The target is a cupin domain-containing protein, with this sequence: MGYRIVDPDDVEVPEGRPCEYRSLTDAGDLDNMAVNLFRADPGEQVPLAYHYHETQEEAFFVLSGTLSVETPERTYEVPEGHLFTVDPESPQRAHNPEDADERVELLAVGAPPAPDDAVAYDPEDD

The design starts from a 71-residue minibinder: GKRKLTEEQKERIAERIFRFMILLKEENVEKMVELFYYTFLGGSYENEEEIIKKLIKLVEKVKKKYEEENQ

The two are predicted to dock like this:
């Protein structure tokens, strides 16, 4: 039995990622779900690359700005205060377009844990 | 508690990492293994340093096979 408060300002931002990322998963000692905070300036992207998960569901709740999500079929625009959900085997690249007026901030949730699950997707192979 | 990865899982993970490297045109195996690990595995597994070292070796093996097939 245990409870924790996580202050994102205390969470380290690793270098080398496509945008500002904080693992609230690790900071909160979560074992059965991922909860991570992303802040993407115009032109930045959320994932390492365009990809899908074989078994994991993902959800993005937009805290501020507008999130653009590329998929093989279309691009979705997700406004502040809305949830975008991604089924397993659904390729996507969430990002903030170069011409955006503001940073996008979102909370990303993923479950179940699946260590061998992420598959790179080349949009030229569609 | 923290979980353990099977050897089969490590092999599959290494193949996934290599496909990300191809897509991103990233040549640095250690960098990519670390980014992938902290992105998708996080603090959920025991013996992080040992897992990362093993994944580096496995990805280098996959990369070598790929280069041999694509010469």
């Amino acid at each position: 039995m245990g409870y924790r408060i996580v202050d994102p300002d205390d969470v380290e931002v690793p270098e080398g990622r496509p945008c500002e990322y904080r693992s609230l998963t690790d900071a909160g000692d979560l074992d059965n779900m991922a909860v991570n905070l992303f802040r993407a300036d115009p032109g930045e992207q959320v994932p390492l690359a365009y990809h899908y998960h074989e078994t994991q569901e993902e959800a993005f709740f937009v805290l501020s700005g507008t999130l653009s999500v590329e998929t093989p079929e279309r691009t979705y625009e997700v406004p502040e205060g809305h949830l975008f959900t991604v089924d397993p085997e659904s390729p996507q690249r969430a990002h903030n377009p170069e011409d955006a007026d503001e940073r996008v901030e979102l909370l990303a949730v993923g479950a179940p844990p699946a260590p061998d699950d992420a598959v790179a997707y080349d949009p030229e192979d569609d | 508690g923290k979980r353990k990865l099977t050897e089969e899982q490590k092999e599959r993970i290494a193949e996934r990492i290599f496909r990300f490297m191809i897509l991103l045109k990233e040549e640095n195996v250690e960098k990519m293994v670390e980014l992938f690990y902290y992105t998708f595995l996080g603090g959920s597994y025991e013996n992080e340093e040992e897992i990362i070292k093993k994944l580096i070796k496995l990805v280098e093996k996959v990369k070598k096979k790929y280069e041999e097939e694509n010469q």

The binder's first helix lies along the target's Pro115 to Asp122 stretch, with binder Phe20 among target Ala49, His51, Ala118, Val119 and Ala120. Its second helix reaches target Arg17, Leu48 and His53, while binder loops help cover target Pro115. All structures and binding effects here are calculated, and experiments would be needed to confirm them.

What happens if the binder's first helix takes Ile13 to Ser and Leu23 to Phe? The mutant is predicted to impair binding. Ile13 normally rests against target Pro115 and Asp116, and Leu23 against target Ala120 and Asp122. No reliable pose emerges, so either lost nonpolar surface or added bulk could be responsible.

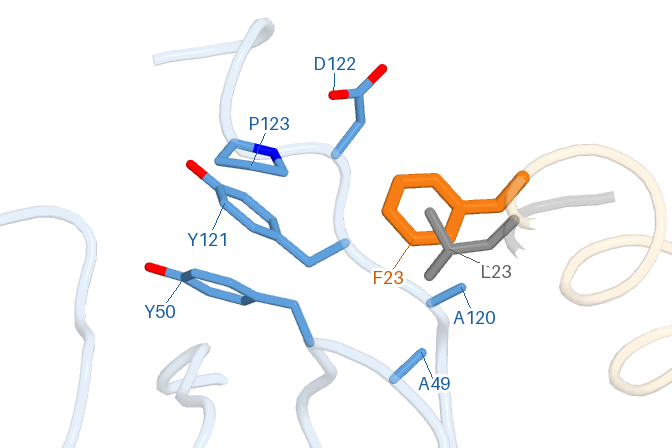
Leu23 to Phe near target Ala120 and Asp122, with the old side chain gray, the new one orange and target residues blue. These views use one predicted model apiece and draw its polar contacts as dashes; some don't hold up in repeat predictions, and the text doesn't count them.

How about Arg3 to His and Leu5 to Tyr, in the opening loop? The calculation disfavors them. Arg3 hydrogen-bonds to target Asn32 and touches target Pro113, while Leu5 covers target Pro115. Rings may fit poorly in place of these flexible chains, but the mutant's placement is too uncertain to tell.

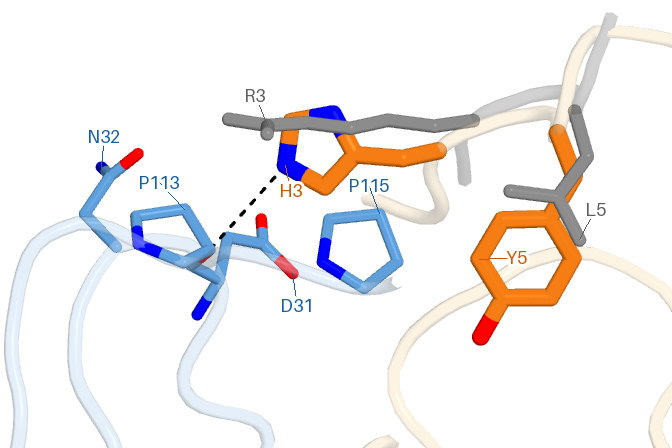
Arg3 to His and Leu5 to Tyr beside target Asn32, Pro113 and Pro115.

What do Gln9 to Trp in the first helix and Thr39 to Val in the second do? They are predicted to impair binding. Gln9 only grazes the target, but Thr39 hydrogen-bonds to target Arg17. Valine has a similar shape without the hydroxyl, a plausible cost, though no dependable pose confirms it.

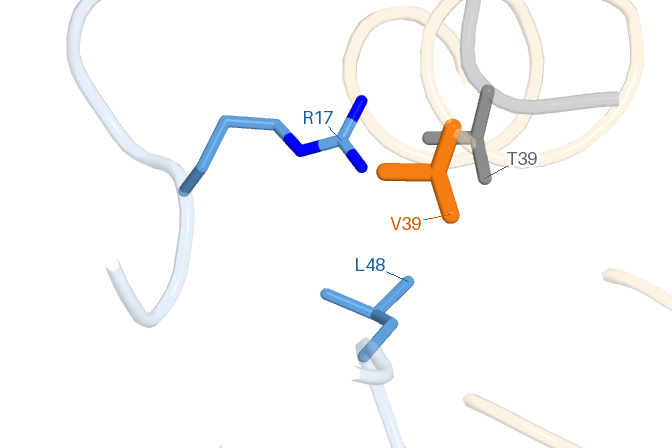
Thr39 to Val near target Arg17 and Leu48.

Suppose the first helix takes Gln9 to Lys, Ile13 to Arg and Leu23 to Arg? This mutant is disfavored, and the calculation cannot place it with confidence. Positive charges might seem suited to target Asp116 and Asp122, but positions 13 and 23 also give up hydrophobic packing, which may matter more.

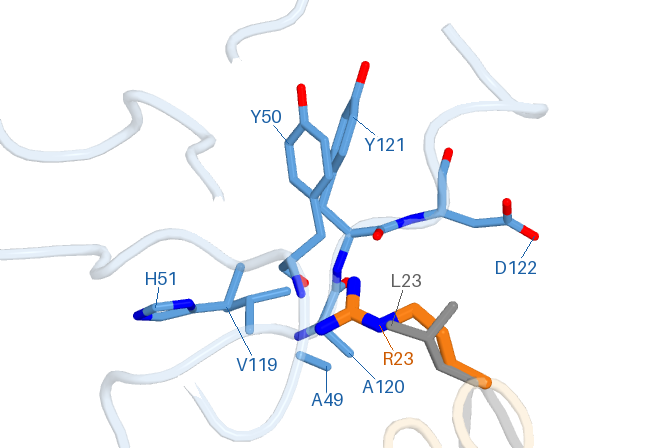
Leu23 to Arg, overlaid on the earlier pose near target Ala120, Tyr121 and Asp122.

What follows from Arg12 to His in the first helix, with Phe36 to Trp and Leu41 to Pro in the second? Predicted binding stays about the same, and the starting design is kept. His12 replaces a salt bridge to target Asp116 with a hydrogen bond. Trp36 leaves target Ala118, and Pro41 loses hold of target Pro115. New contacts elsewhere, including binder Phe40 against target Leu48, may compensate.

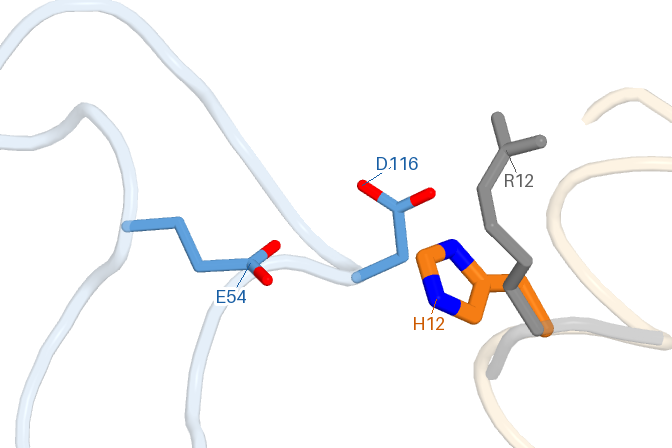
Arg12 to His beside target Glu54 and Asp116.

How does Ile13 to Phe fare alongside Phe36 to Tyr? The pair is predicted to impair binding. Both grow larger, position 13 beside target Pro115 and Asp116, and position 36 beside target Ala118. Crowding is possible, but without a trustworthy pose neither can be singled out.

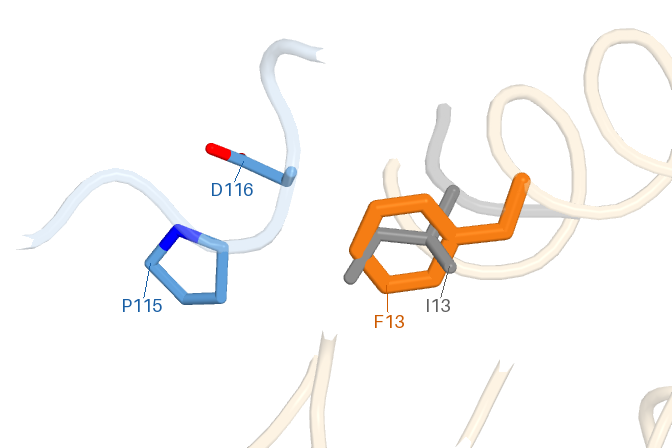
Ile13 to Phe next to target Pro115 and Asp116.

And Arg3 to Gln with Gln9 to Tyr? The calculation disfavors this mutant and finds no clear pose. Glutamine removes charge and reach near target Asn32, while tyrosine adds bulk at the interface's edge. The old contacts do little to explain the result.

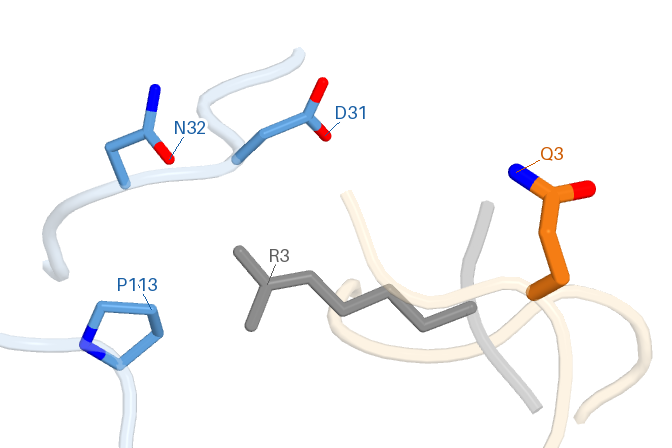
Arg3 to Gln near target Asp31, Asn32 and Pro113.

What about Gly1 to Tyr at the binder's tip, plus Arg19 to Lys and Phe20 to Tyr in the first helix? Predicted binding is essentially unchanged, so none is kept. Position 1 still only brushes target Asp31, and Lys19 gains a hydrogen bond to the target's Ala120 backbone. Tyr20 keeps target Ala49 and Ala120 and adds Leu48, but loses His51, Ala118 and Val119. A different aromatic ring seems tolerable in this company.

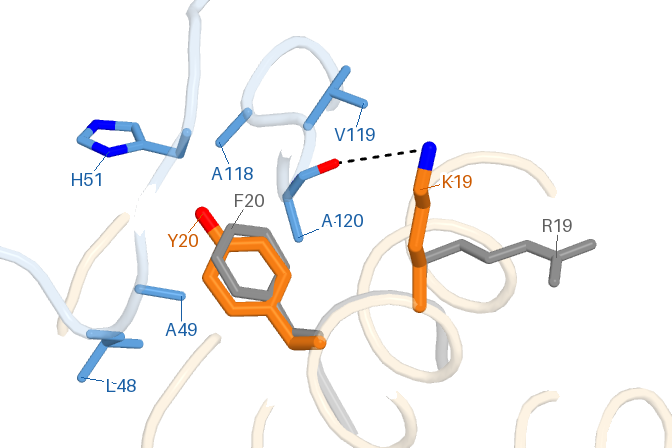
Phe20 to Tyr and Arg19 to Lys among target Leu48, Ala49, His51 and Ala120.

What is the effect of Ile13 to Val and Phe20 to Leu? They are predicted to impair binding, with no convincing pose. Both remain hydrophobic but shrink, which may leave gaps against target Pro115 and around target Ala49 and His51.

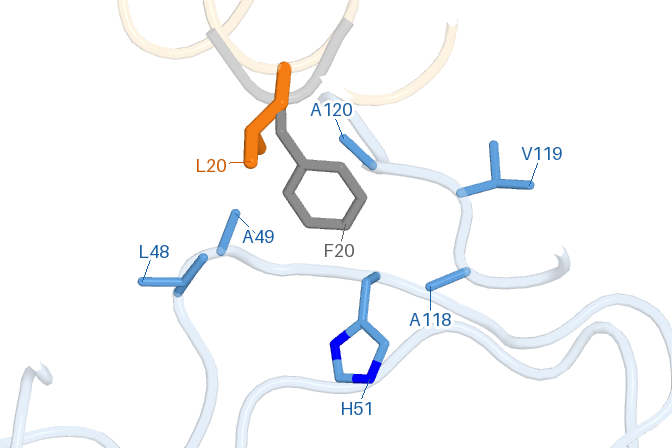
Phe20 to Leu among target Ala49, His51, Val119 and Ala120.

Where do Arg16 to Lys in the first helix and Met32 to Lys in the second lead? The calculation sees little difference, and the starting design stays. Lys16 preserves arginine's salt bridge to target Glu54 and packing on Val119, adding a hydrogen bond to the target's Asp116 backbone. Position 32 hardly reaches target Leu48 either way.

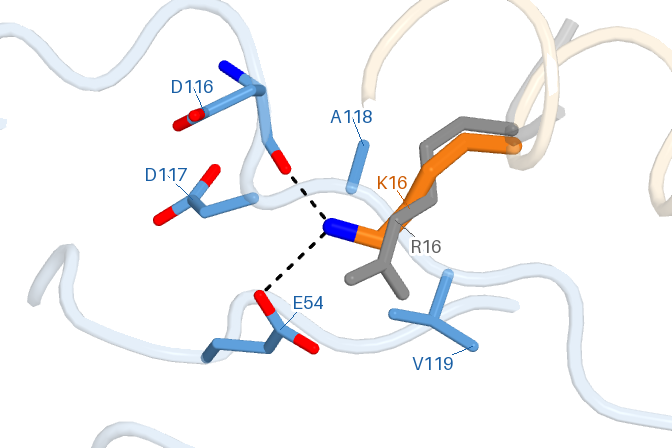
Arg16 to Lys beside target Glu54, Asp116 and Val119.

What if the second helix takes Phe40 to Tyr and Leu41 to Thr? This mutant is predicted to improve binding and becomes the best design so far, so both changes carry forward. Tyr40 keeps target His53 and Ala118 and extends to Leu48 and His51. Thr41 still packs against target Pro115 and now hydrogen-bonds to its backbone. Adding polar groups while preserving packing probably suits this surface.

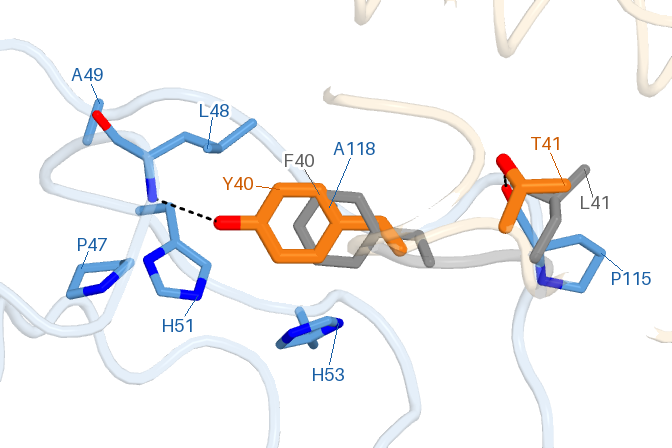
Phe40 to Tyr and Leu41 to Thr with target Leu48, His51, His53 and Pro115.

How do Leu24 to Tyr in the first helix and Leu35 to Gln in the second compare with that design? They are disfavored by the calculation. Each keeps its packing, on target Ala49 and Leu48 respectively. Tyr24 adds hydrogen bonds to the target backbone at Tyr50 and Tyr121, and Gln35 at Gly16. These contacts do not explain the decline, but polar groups must shed water to pair up, so new bonds need not bring a net gain.

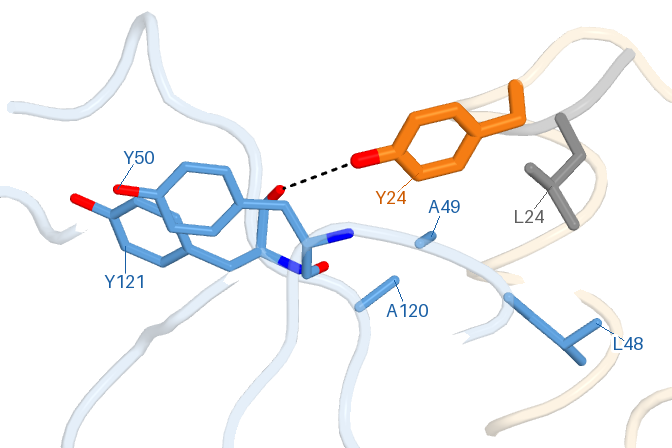
Leu24 to Tyr near target Ala49, Tyr50 and Tyr121.

What comes of Arg3 to Tyr, Leu24 to Ser and Tyr40 to Phe? Together they are predicted to impair binding. Tyr3 settles on target Pro113, which arginine was only skimming, and Phe40 keeps tyrosine's packing partners. Ser24, however, loses target Ala49. Binder Ile13 also slips off target Pro115, and binder Thr41 loses its hydrogen bond there, so the cost may be spread out.

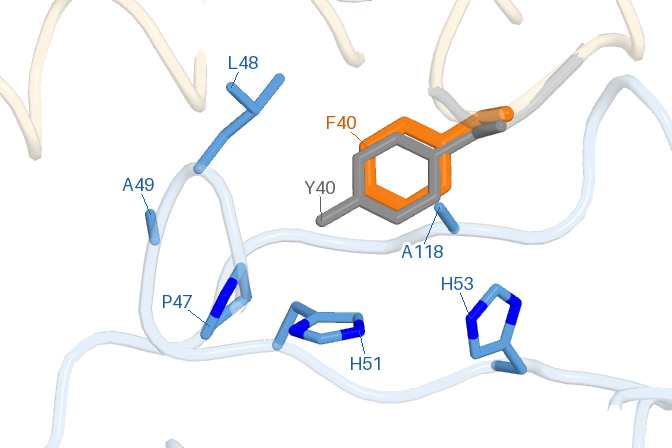
Tyr40 to Phe among target Leu48, His51, His53 and Ala118.

What happens when Arg16 to Asn accompanies Phe36 to Tyr? The calculation favors the pair, and both join the best design so far. Asn16 gives up the salt bridge to target Glu54 and packing on Val119, but hydrogen-bonds to the target backbone at Asp116, as arginine did, and at Ala118. Tyr36 keeps its packing on target Ala118 and bonds to that backbone too. Tyr36 also appeared in the disfavored Phe13 mutant, suggesting that its partner or background was the difficulty there.

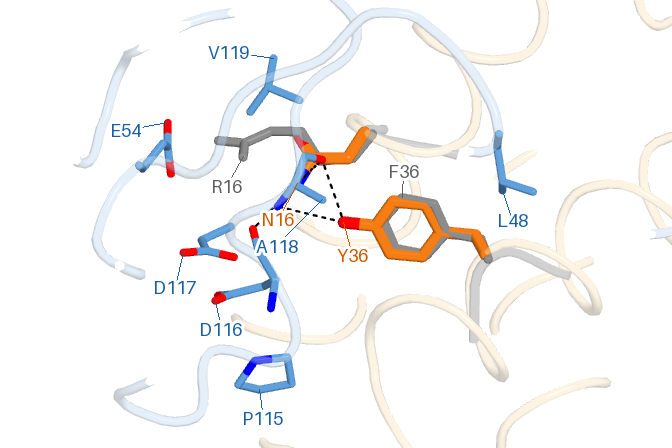
Arg16 to Asn and Phe36 to Tyr beside target Glu54, Asp116 and Ala118.

How does the second helix respond to Thr39 to Val and Tyr40 to Lys? This mutant is predicted to impair binding severely, and no reliable pose remains. It removes both the hydroxyl that bonds to target Arg17 and the ring lying against target Leu48, His51, His53 and Ala118. A flexible, charged lysine is probably a poor substitute for that ring.

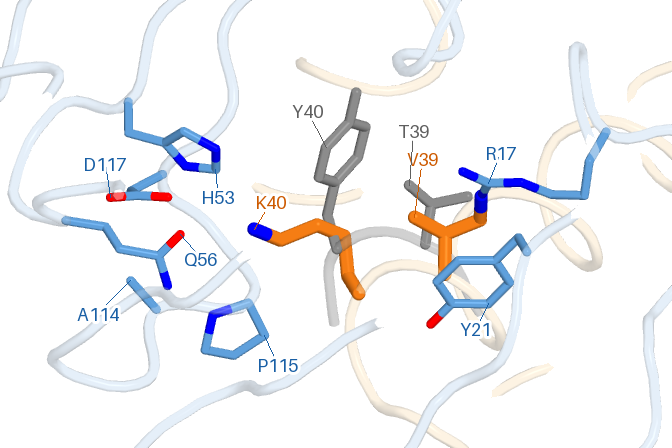
Tyr40 to Lys and Thr39 to Val with target Arg17, Tyr21 and His53.

And the first helix, given Gln9 to Arg and Phe20 to Leu? The calculation strongly disfavors this mutant and cannot settle its position. Gln9 is peripheral, whereas Phe20 spans target Leu48, Ala49, His51, Val119 and Ala120. Both Leu20 mutants fare badly, which points toward a need for the ring, though neither tests it alone.

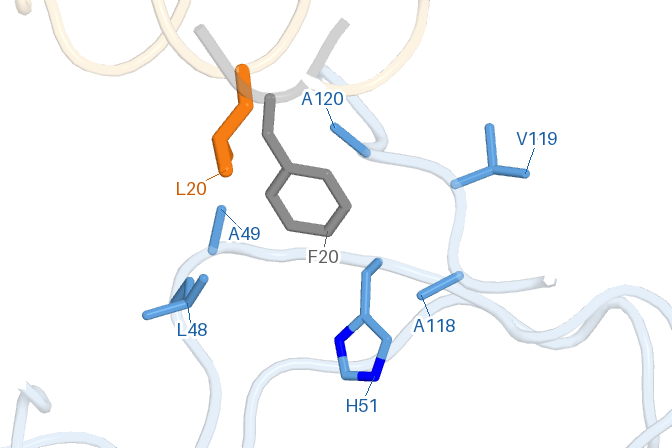
Phe20 to Leu with target Leu48, Ala49, His51 and Val119.

What results from Arg12 to Lys, Leu24 to Glu and Leu35 to Ala? They are predicted to improve binding, and all enter the best design so far. Lys12 stays against target Asp116 and forms a salt bridge with target Glu54, the partner position 16 gave up. Glu24 keeps target Ala49, adds Leu48 and hydrogen-bonds to Gln45. Ala35 touches target Arg17 as well as Leu48, perhaps because its small size lets the helix approach. The credit cannot be divided among them.

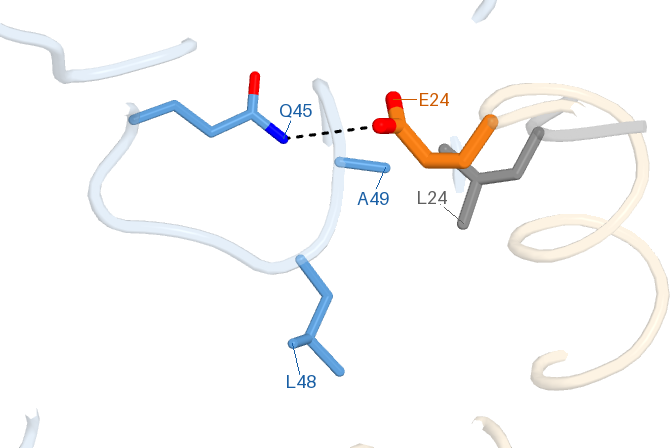
Leu24 to Glu beside target Gln45, Leu48 and Ala49.

What about Lys12 to Tyr, Asn16 to Met and Glu24 to Pro? A large loss of binding is predicted, with no credible pose. The changes remove the groups that pair with target Glu54, Gln45 and the backbone at Asp116 and Ala118. Proline may also distort the first helix.

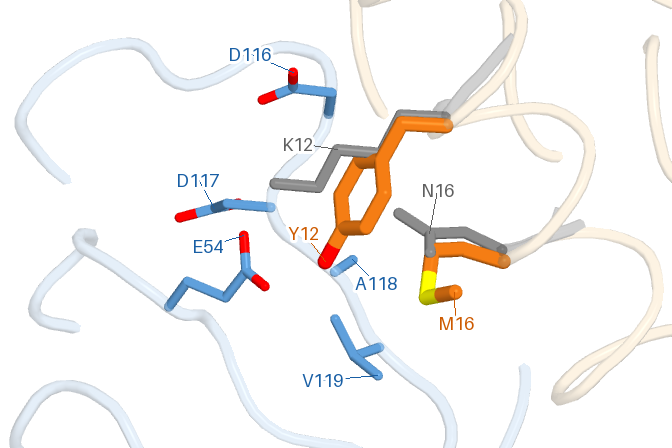
Lys12 to Tyr and Asn16 to Met, overlaid on the earlier pose near target Glu54, Asp116 and Ala118.

The best design overall carries Lys12, Asn16, Glu24, Ala35, Tyr36, Tyr40 and Thr41. It is predicted to bind far better than the start, with a confidently modelled interface, and its sequence is: GKRKLTEEQKEKIAENIFRFMILEKEENVEKMVEAYYYTYTGGSYENEEEIIKKLIKLVEKVKKKYEEENQ

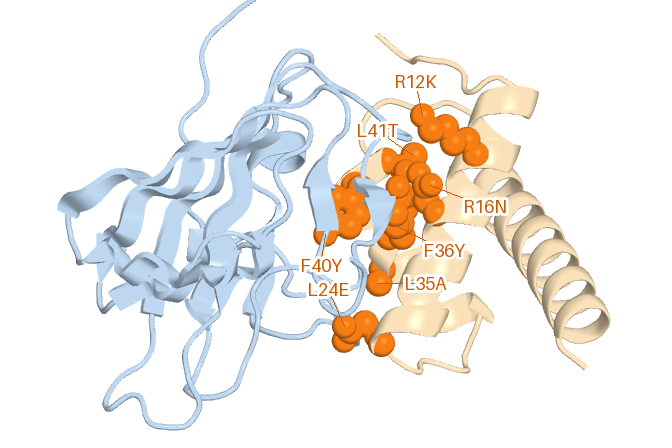
The final complex, with the target pale blue, the binder pale orange and side chains that differ from the start as orange spheres.

For this target, the predictions favor aromatic rings at binder positions 20 and 40, covering target Leu48, His51, His53 and Ala118, with aliphatic Leu5, Ile13 and Leu23 along the stretch from target Pro115 to Asp122. Around that packing, they favor binder Asn16, Tyr36 and Thr41 hydrogen-bonding to the target backbone at Pro115, Asp116 and Ala118. At the edges, the favored design pairs its Lys12 with target Glu54, its Glu24 with target Gln45 and its Thr39 with target Arg17, while retaining Arg3 and keeping position 35 small.

The calculations argue against replacing binder Ile13, putting leucine at 20, removing the hydroxyl at 39, placing lysine at 40 or introducing proline at 24. Since changes always come in groups, these are warnings about combinations more than verdicts on single residues. Extra hydrogen bonds alone do not guarantee better predicted binding, and the favored mutants add them while keeping the central packing intact.